# Substitutions in a minibinder against cysteine dioxygenase

Target, cysteine dioxygenase from an Acidimicrobiaceae bacterium: MSDSRLLRRIVDPVRRLYAEDMPEPELWSRISDVLEAALADPELKAAARDWPKSHDRTNNRYTNLLFYEDPDFGFVVNGLVKDETGRTPVHDHGHAWVAYGLLEGAETVLRYRDPAGAASVLEPDEEISLTIGEVDLVPPWTFHAEQAETDRTVAVMVRSARVGKFAHRRLNPDTGETHDHPGPHQIPYDL

Starting binder, 63 residues: SLVEEFLEELEKIAKSIIDFLEEIIKDPNLDKKIKFDIEFFIDLLGDQTDQFVYDVREELKKQ

Backbone model:
């Protein structure tokens, strides 16, 4: 069994937090603190240097690495490598919480309000500058886009559920229309 | 195996379709709603193709 020290540094505290009976917003605030502490570990940054690009094999601009799926609580630890500058589609994560921690590069997170009957173009209503070592906590049903500001950005995140099993929404900010997407393909990878 | 050869061809076809669609959405005159729908389809095709190919390869390893 893989017993990576780096992985256990995230997984073990997150499992302990899940075992406590606390409300989800408090739980995910505490999980964000765990992730922030793990991002300060220089061995994690060193390991991330070798994470693969999937540009030749993937039909997606991003490499999404699955490090861990918890068999009891269902949370996931994954990595994300973006190999170019650019903005993601406007999307949410459905019912999932995501703690998103930046390990390399710089990103701007753009938040959008729920269109809730909007008939006109939606503009971002919040911008968050995310730098190395910082965590952005994304609650369920929160529309956002990520703008990679550097040629290479690397993130580590904890998700409340593995993608591919439930709908995520893609939002057209010009019309307010949404489409359901099962989420990105994640490549199992040993951390 | 013939299944593995099919999977390789499926990946190539999907990449070719996506590359063509990426050129279409570069047109500044393209209707914004059509552009959004094409961009969504690119994301879906890529992710679903990758997921399908991965799942089949994993199942073949169990044989």

The site centers on target residues 170–188, which form strands and loops. Along binder helix 2, F36 and F40 cover the strands around target R170 and H179, K33 forms a salt bridge with target E177, and D37, D47 and Q51 hydrogen-bond to target H179, H181 and H185, respectively. On binder helix 1, I18 touches target N59.

All structures and binding outcomes here are computed, not measured. Each mutant is built from, and compared with, the best design so far.

## I18->T, F36->M and D47->P

With I18->T, F36->M and D47->P, predicted binding is greatly reduced. No reliable pose emerges. Proline removes the hydrogen bond to target H181 and probably distorts helix 2, although the other substitutions may also contribute.

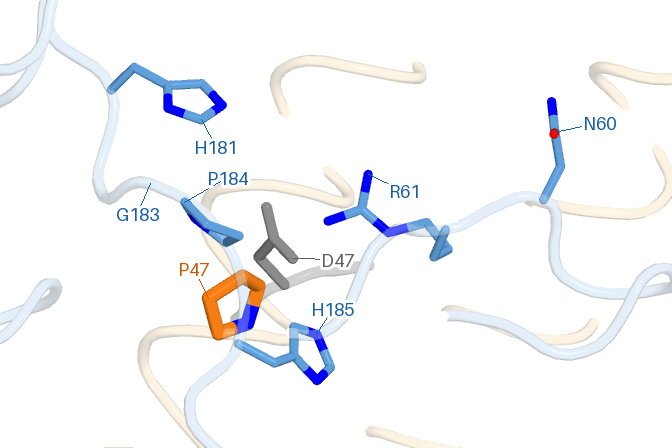
D47->P near target H181, P184 and H185, with the old side chain gray, the new one orange and target residues blue. The close-ups each come from a single predicted structure, whose polar contacts are dashed; the text follows the consensus of the predictions, so the two can differ.

## I18->L, F36->A and D50->E

The mutant carrying I18->L, F36->A and D50->E ranks far worse. Its placement is uncertain. Alanine seems too small to replace the F36 ring against target R170, L171, N172 and H179, but its effect is not isolated.

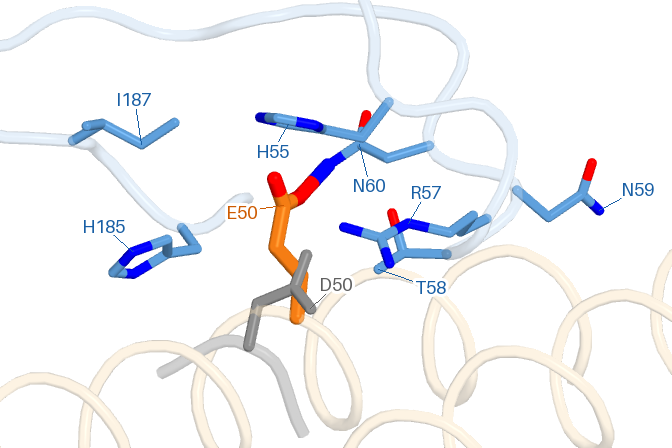
D50->E near target R57, T58, N59 and H185.

## K15->H and D47->Y

Pairing K15->H with D47->Y is computed to be unfavorable. Binder H15 only grazes target N59. Y47 lies along target residues 181–185, but the hydrogen bonds to target H181 and H179 disappear, which may outweigh the added packing.

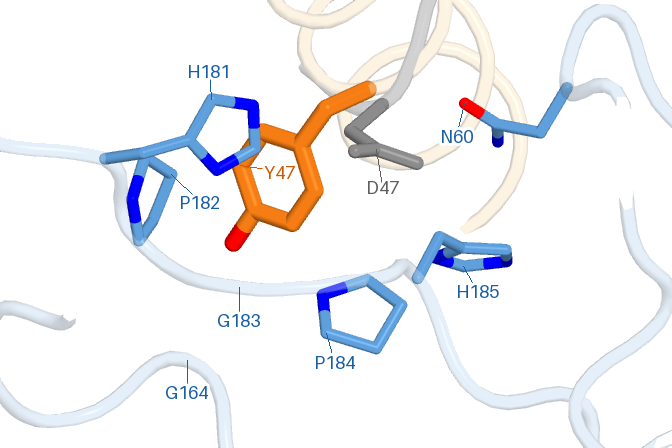
D47->Y beside target H181 through H185.

## A14->E, F40->W and D47->T

Predicted binding is weaker with A14->E, F40->W and D47->T. Binder W40 gains a hydrogen bond to the target D180 backbone but gives up packing against D180 and H181. T47 loses the hydrogen bond to target H181, and E14 makes no lasting contact. Poorer engagement of H181 is a possible cause, although binder D43 now touches it.

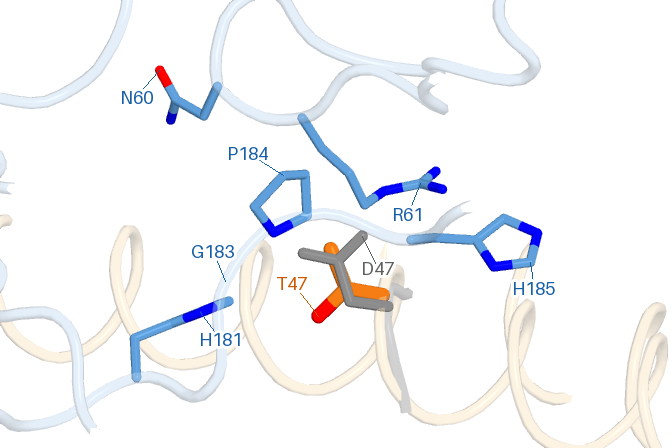
D47->T near target H181 and P184.

## D47->Y

On its own, D47->Y ranks worse. The ring reaches target N60, H181, G183 and P184, yet the hydrogen bonds to H181 and H179 are again lost, and binder F36 leaves target R170. In this background, tyrosine appears to disturb the fit further along the helix.

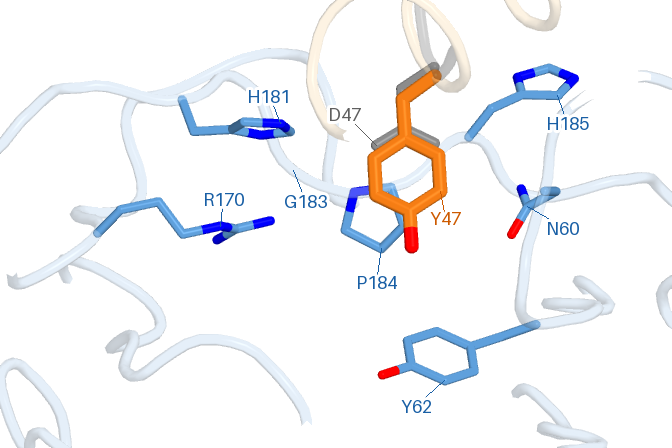
D47->Y among target N60, R170, H181 and P184.

## K15->H and Q51->V

K15->H and Q51->V leave predicted binding essentially unchanged. Binder H15 gains contact with target T58, while V51 stays against target H185 without glutamine's hydrogen bond. That bond may be dispensable, or the new contact may offset its loss.

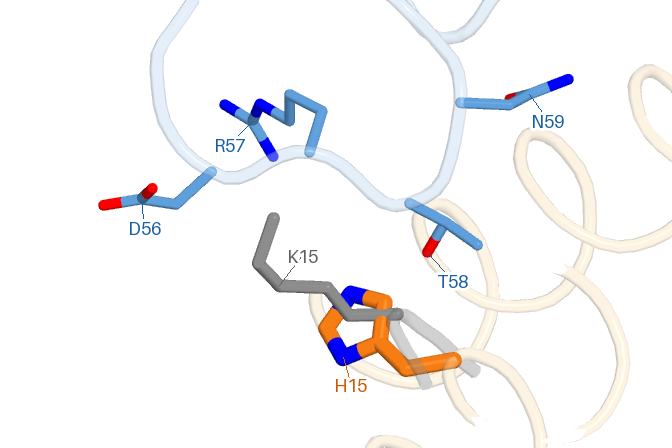
K15->H beside target D56 through N59.

## F36->E and L44->H

With F36->E and L44->H, the design is far less likely to bind, by the model. There is no dependable pose to inspect. Both substitutions put polar groups where hydrophobic side chains had packed, F36 around target L171 and L44 against target H181 and P182, and burying such groups is plausibly costly.

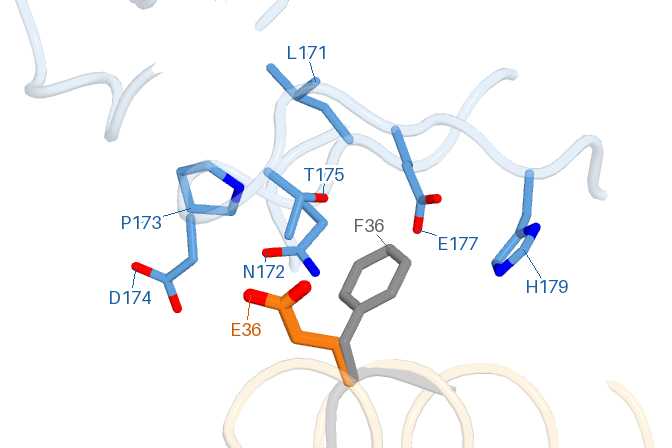
F36->E, overlaid on the earlier design's pose, near target L171, N172, E177 and H179.

## V3->I, I34->L and T49->V

The combination of V3->I, I34->L and T49->V ranks about the same. None of these positions holds a steady contact before or after, though V49 brushes target N59. The starting sequence remains the best design so far.

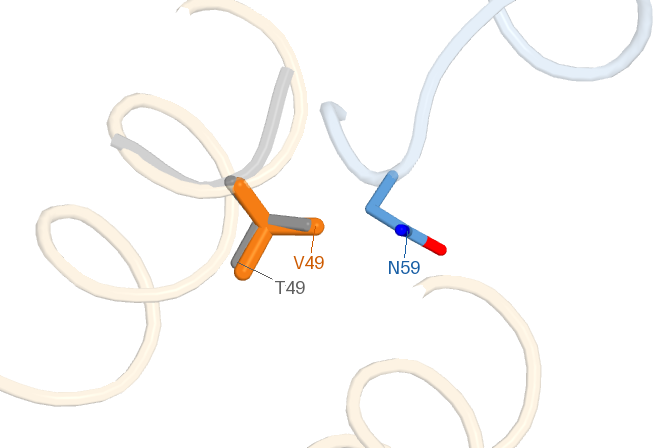
T49->V near target N59.

## K15->H, D47->Y and Q51->V

Predicted binding is improved when K15->H, D47->Y and Q51->V are combined, and all three are carried forward. Binder Y47 spans target residues 181–185, V51 rests on target H185, and Y54 gains target I187. Binder D50 leaves H185, and H15 has no steady partner.

This mutant differs from the unfavorable K15->H, D47->Y pair only by Q51->V. Positions 47 and 51 lie one helical turn apart, so the smaller, nonpolar valine may help accommodate the ring. A substitution that ranks worse alone can thus belong to a favorable combination.

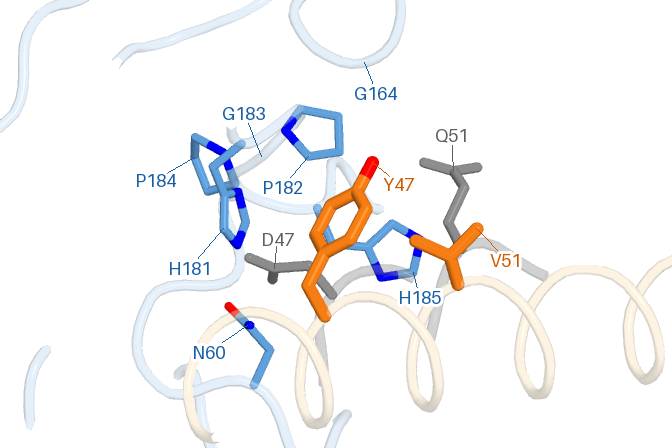
D47->Y and Q51->V beside target H181 through H185.

## E11->Y and V53->A

E11->Y with V53->A is computed to be favorable, and both are kept. Unlike the glutamate, Y11 lies against target R57, a typical aromatic–arginine pairing. Binder E8 now forms a salt bridge with that arginine, while binder H15 and D50 meet target T58 and D56, respectively. Position 53 stays out of contact, so engagement of this loop is the likelier explanation, though neither substitution is tested alone.

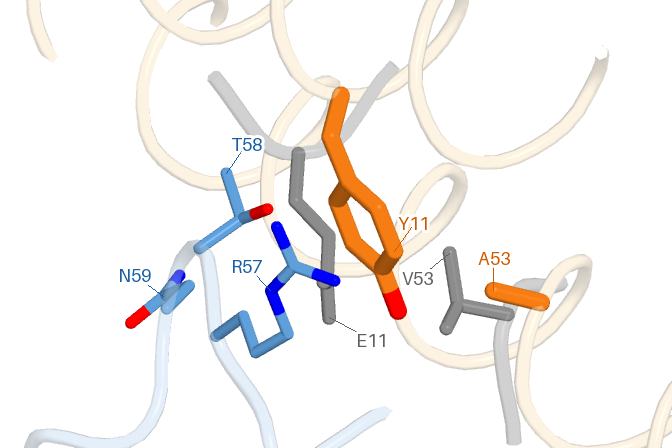
E11->Y and V53->A with target R57, T58 and N59.

## Y11->E, H15->K and F40->M

Predicted binding is much weaker after Y11->E, H15->K and F40->M. Binder E11 forms a salt bridge with target R57, but K15 lacks histidine's hydrogen bonds to target T58 and the R57 backbone. M40 retains target R170 and H179 while losing D180 and H181. The binder's E8 salt bridge and part of its Y47 packing also vanish, so the penalty may arise in several places.

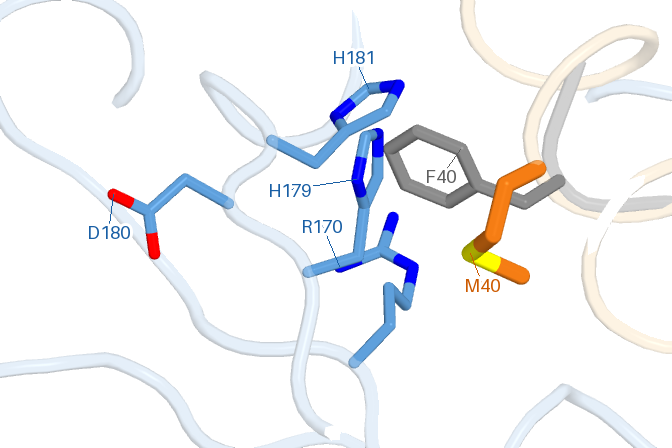
F40->M beside target R170, H179, D180 and H181.

## E8->K

The single substitution E8->K ranks far worse. The salt bridge to target R57 is gone, lysine finds no steady partner, and binder D50 parts from target D56. This suggests that a negative charge here helps hold the target loop.

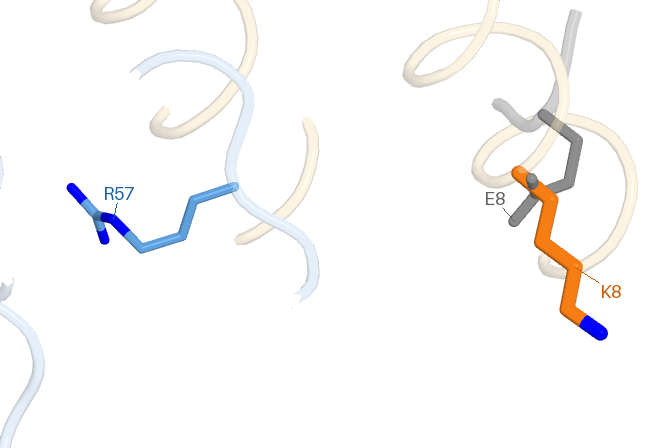
E8->K near target R57.

## F40->L and D50->K

Together, F40->L and D50->K are computed to be strongly unfavorable. The model cannot place this mutant reliably. Binder D50 had hydrogen-bonded to target T58 and the backbone of target residues 57–59, an acceptor role that lysine cannot fill. Leucine also removes the ring from the target strands, and either loss could matter.

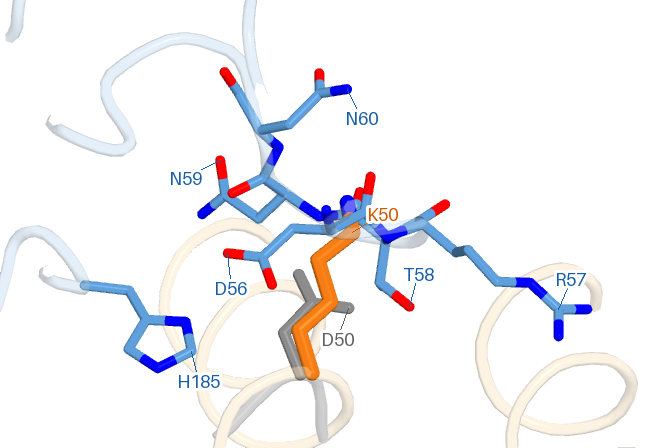
D50->K, overlaid on the earlier design's pose, near target D56 through N60.

## K12->R

Predicted binding is stronger with K12->R, which is retained. Neither side chain makes steady contact from this helix 1 position, so the contacts do not explain the gain.

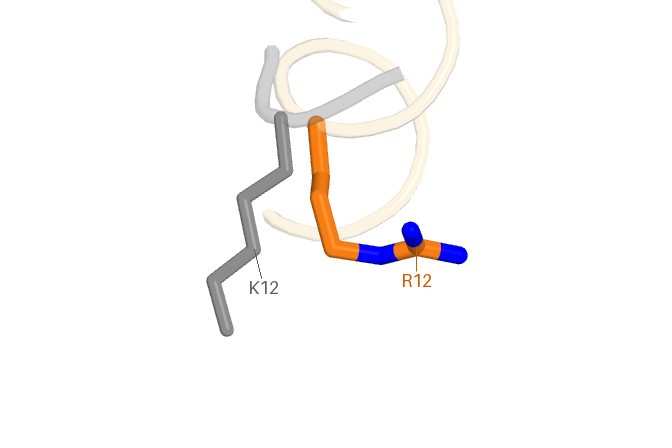
K12->R, with no target residue close enough to be drawn.

## I42->E and R57->Q

With I42->E and R57->Q, the binder ranks better, and both are adopted. Binder R57 had been close to target R57, so neutral glutamine plausibly relieves repulsion. Neither new residue contacts the target steadily, and a contribution from E42 cannot be excluded.

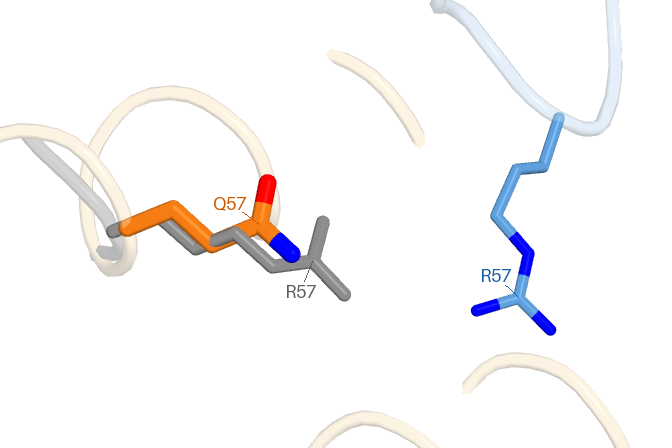
Binder R57->Q near target R57.

## The final design and what the target favors

Best design overall: SLVEEFLEELYRIAHSIIDFLEEIIKDPNLDKKIKFDIEFFEDLLGYQTDVFAYDVQEELKKQ

It carries E11->Y, K12->R, K15->H, I42->E, D47->Y, Q51->V, V53->A and R57->Q. It ranks far better than the start, and its interface is predicted with confidence.

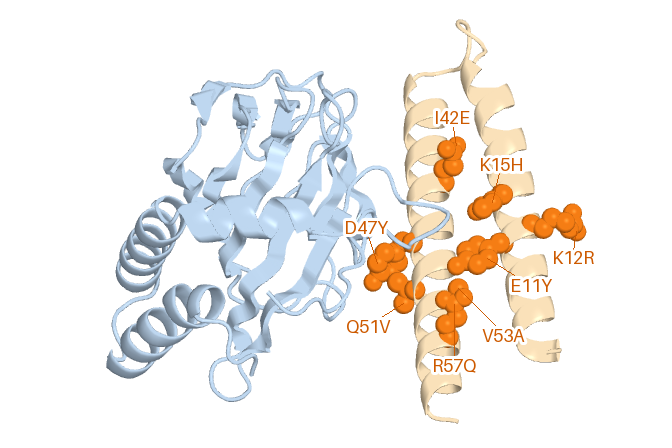
The final complex, with the target pale blue, the binder pale orange and side chains that differ from the start as orange spheres.

The predictions favor a largely hydrophobic face on binder helix 2. Phenylalanines at 36 and 40 cover the target strands, and L44, Y47, V51 and Y54 follow the target from H181 to I187. Tyrosine at 47 is favored only in designs that also have valine at 51. Polar contacts flank this face, from binder K33 to target E177, D37 to target H179, and D43 to target N59, R170 and H181.

At the target's 56–59 loop, the favored binder offers an acid at 8, an aromatic ring at 11, a hydrogen-bonding histidine at 15 and an aspartate at 50, with a neutral residue at its own position 57.

The clearest thing to avoid is lysine at binder position 8. The predictions also argue against replacing F36 or F40, placing proline within helix 2, or reversing the charge at 50, although that evidence comes from mutants with several substitutions.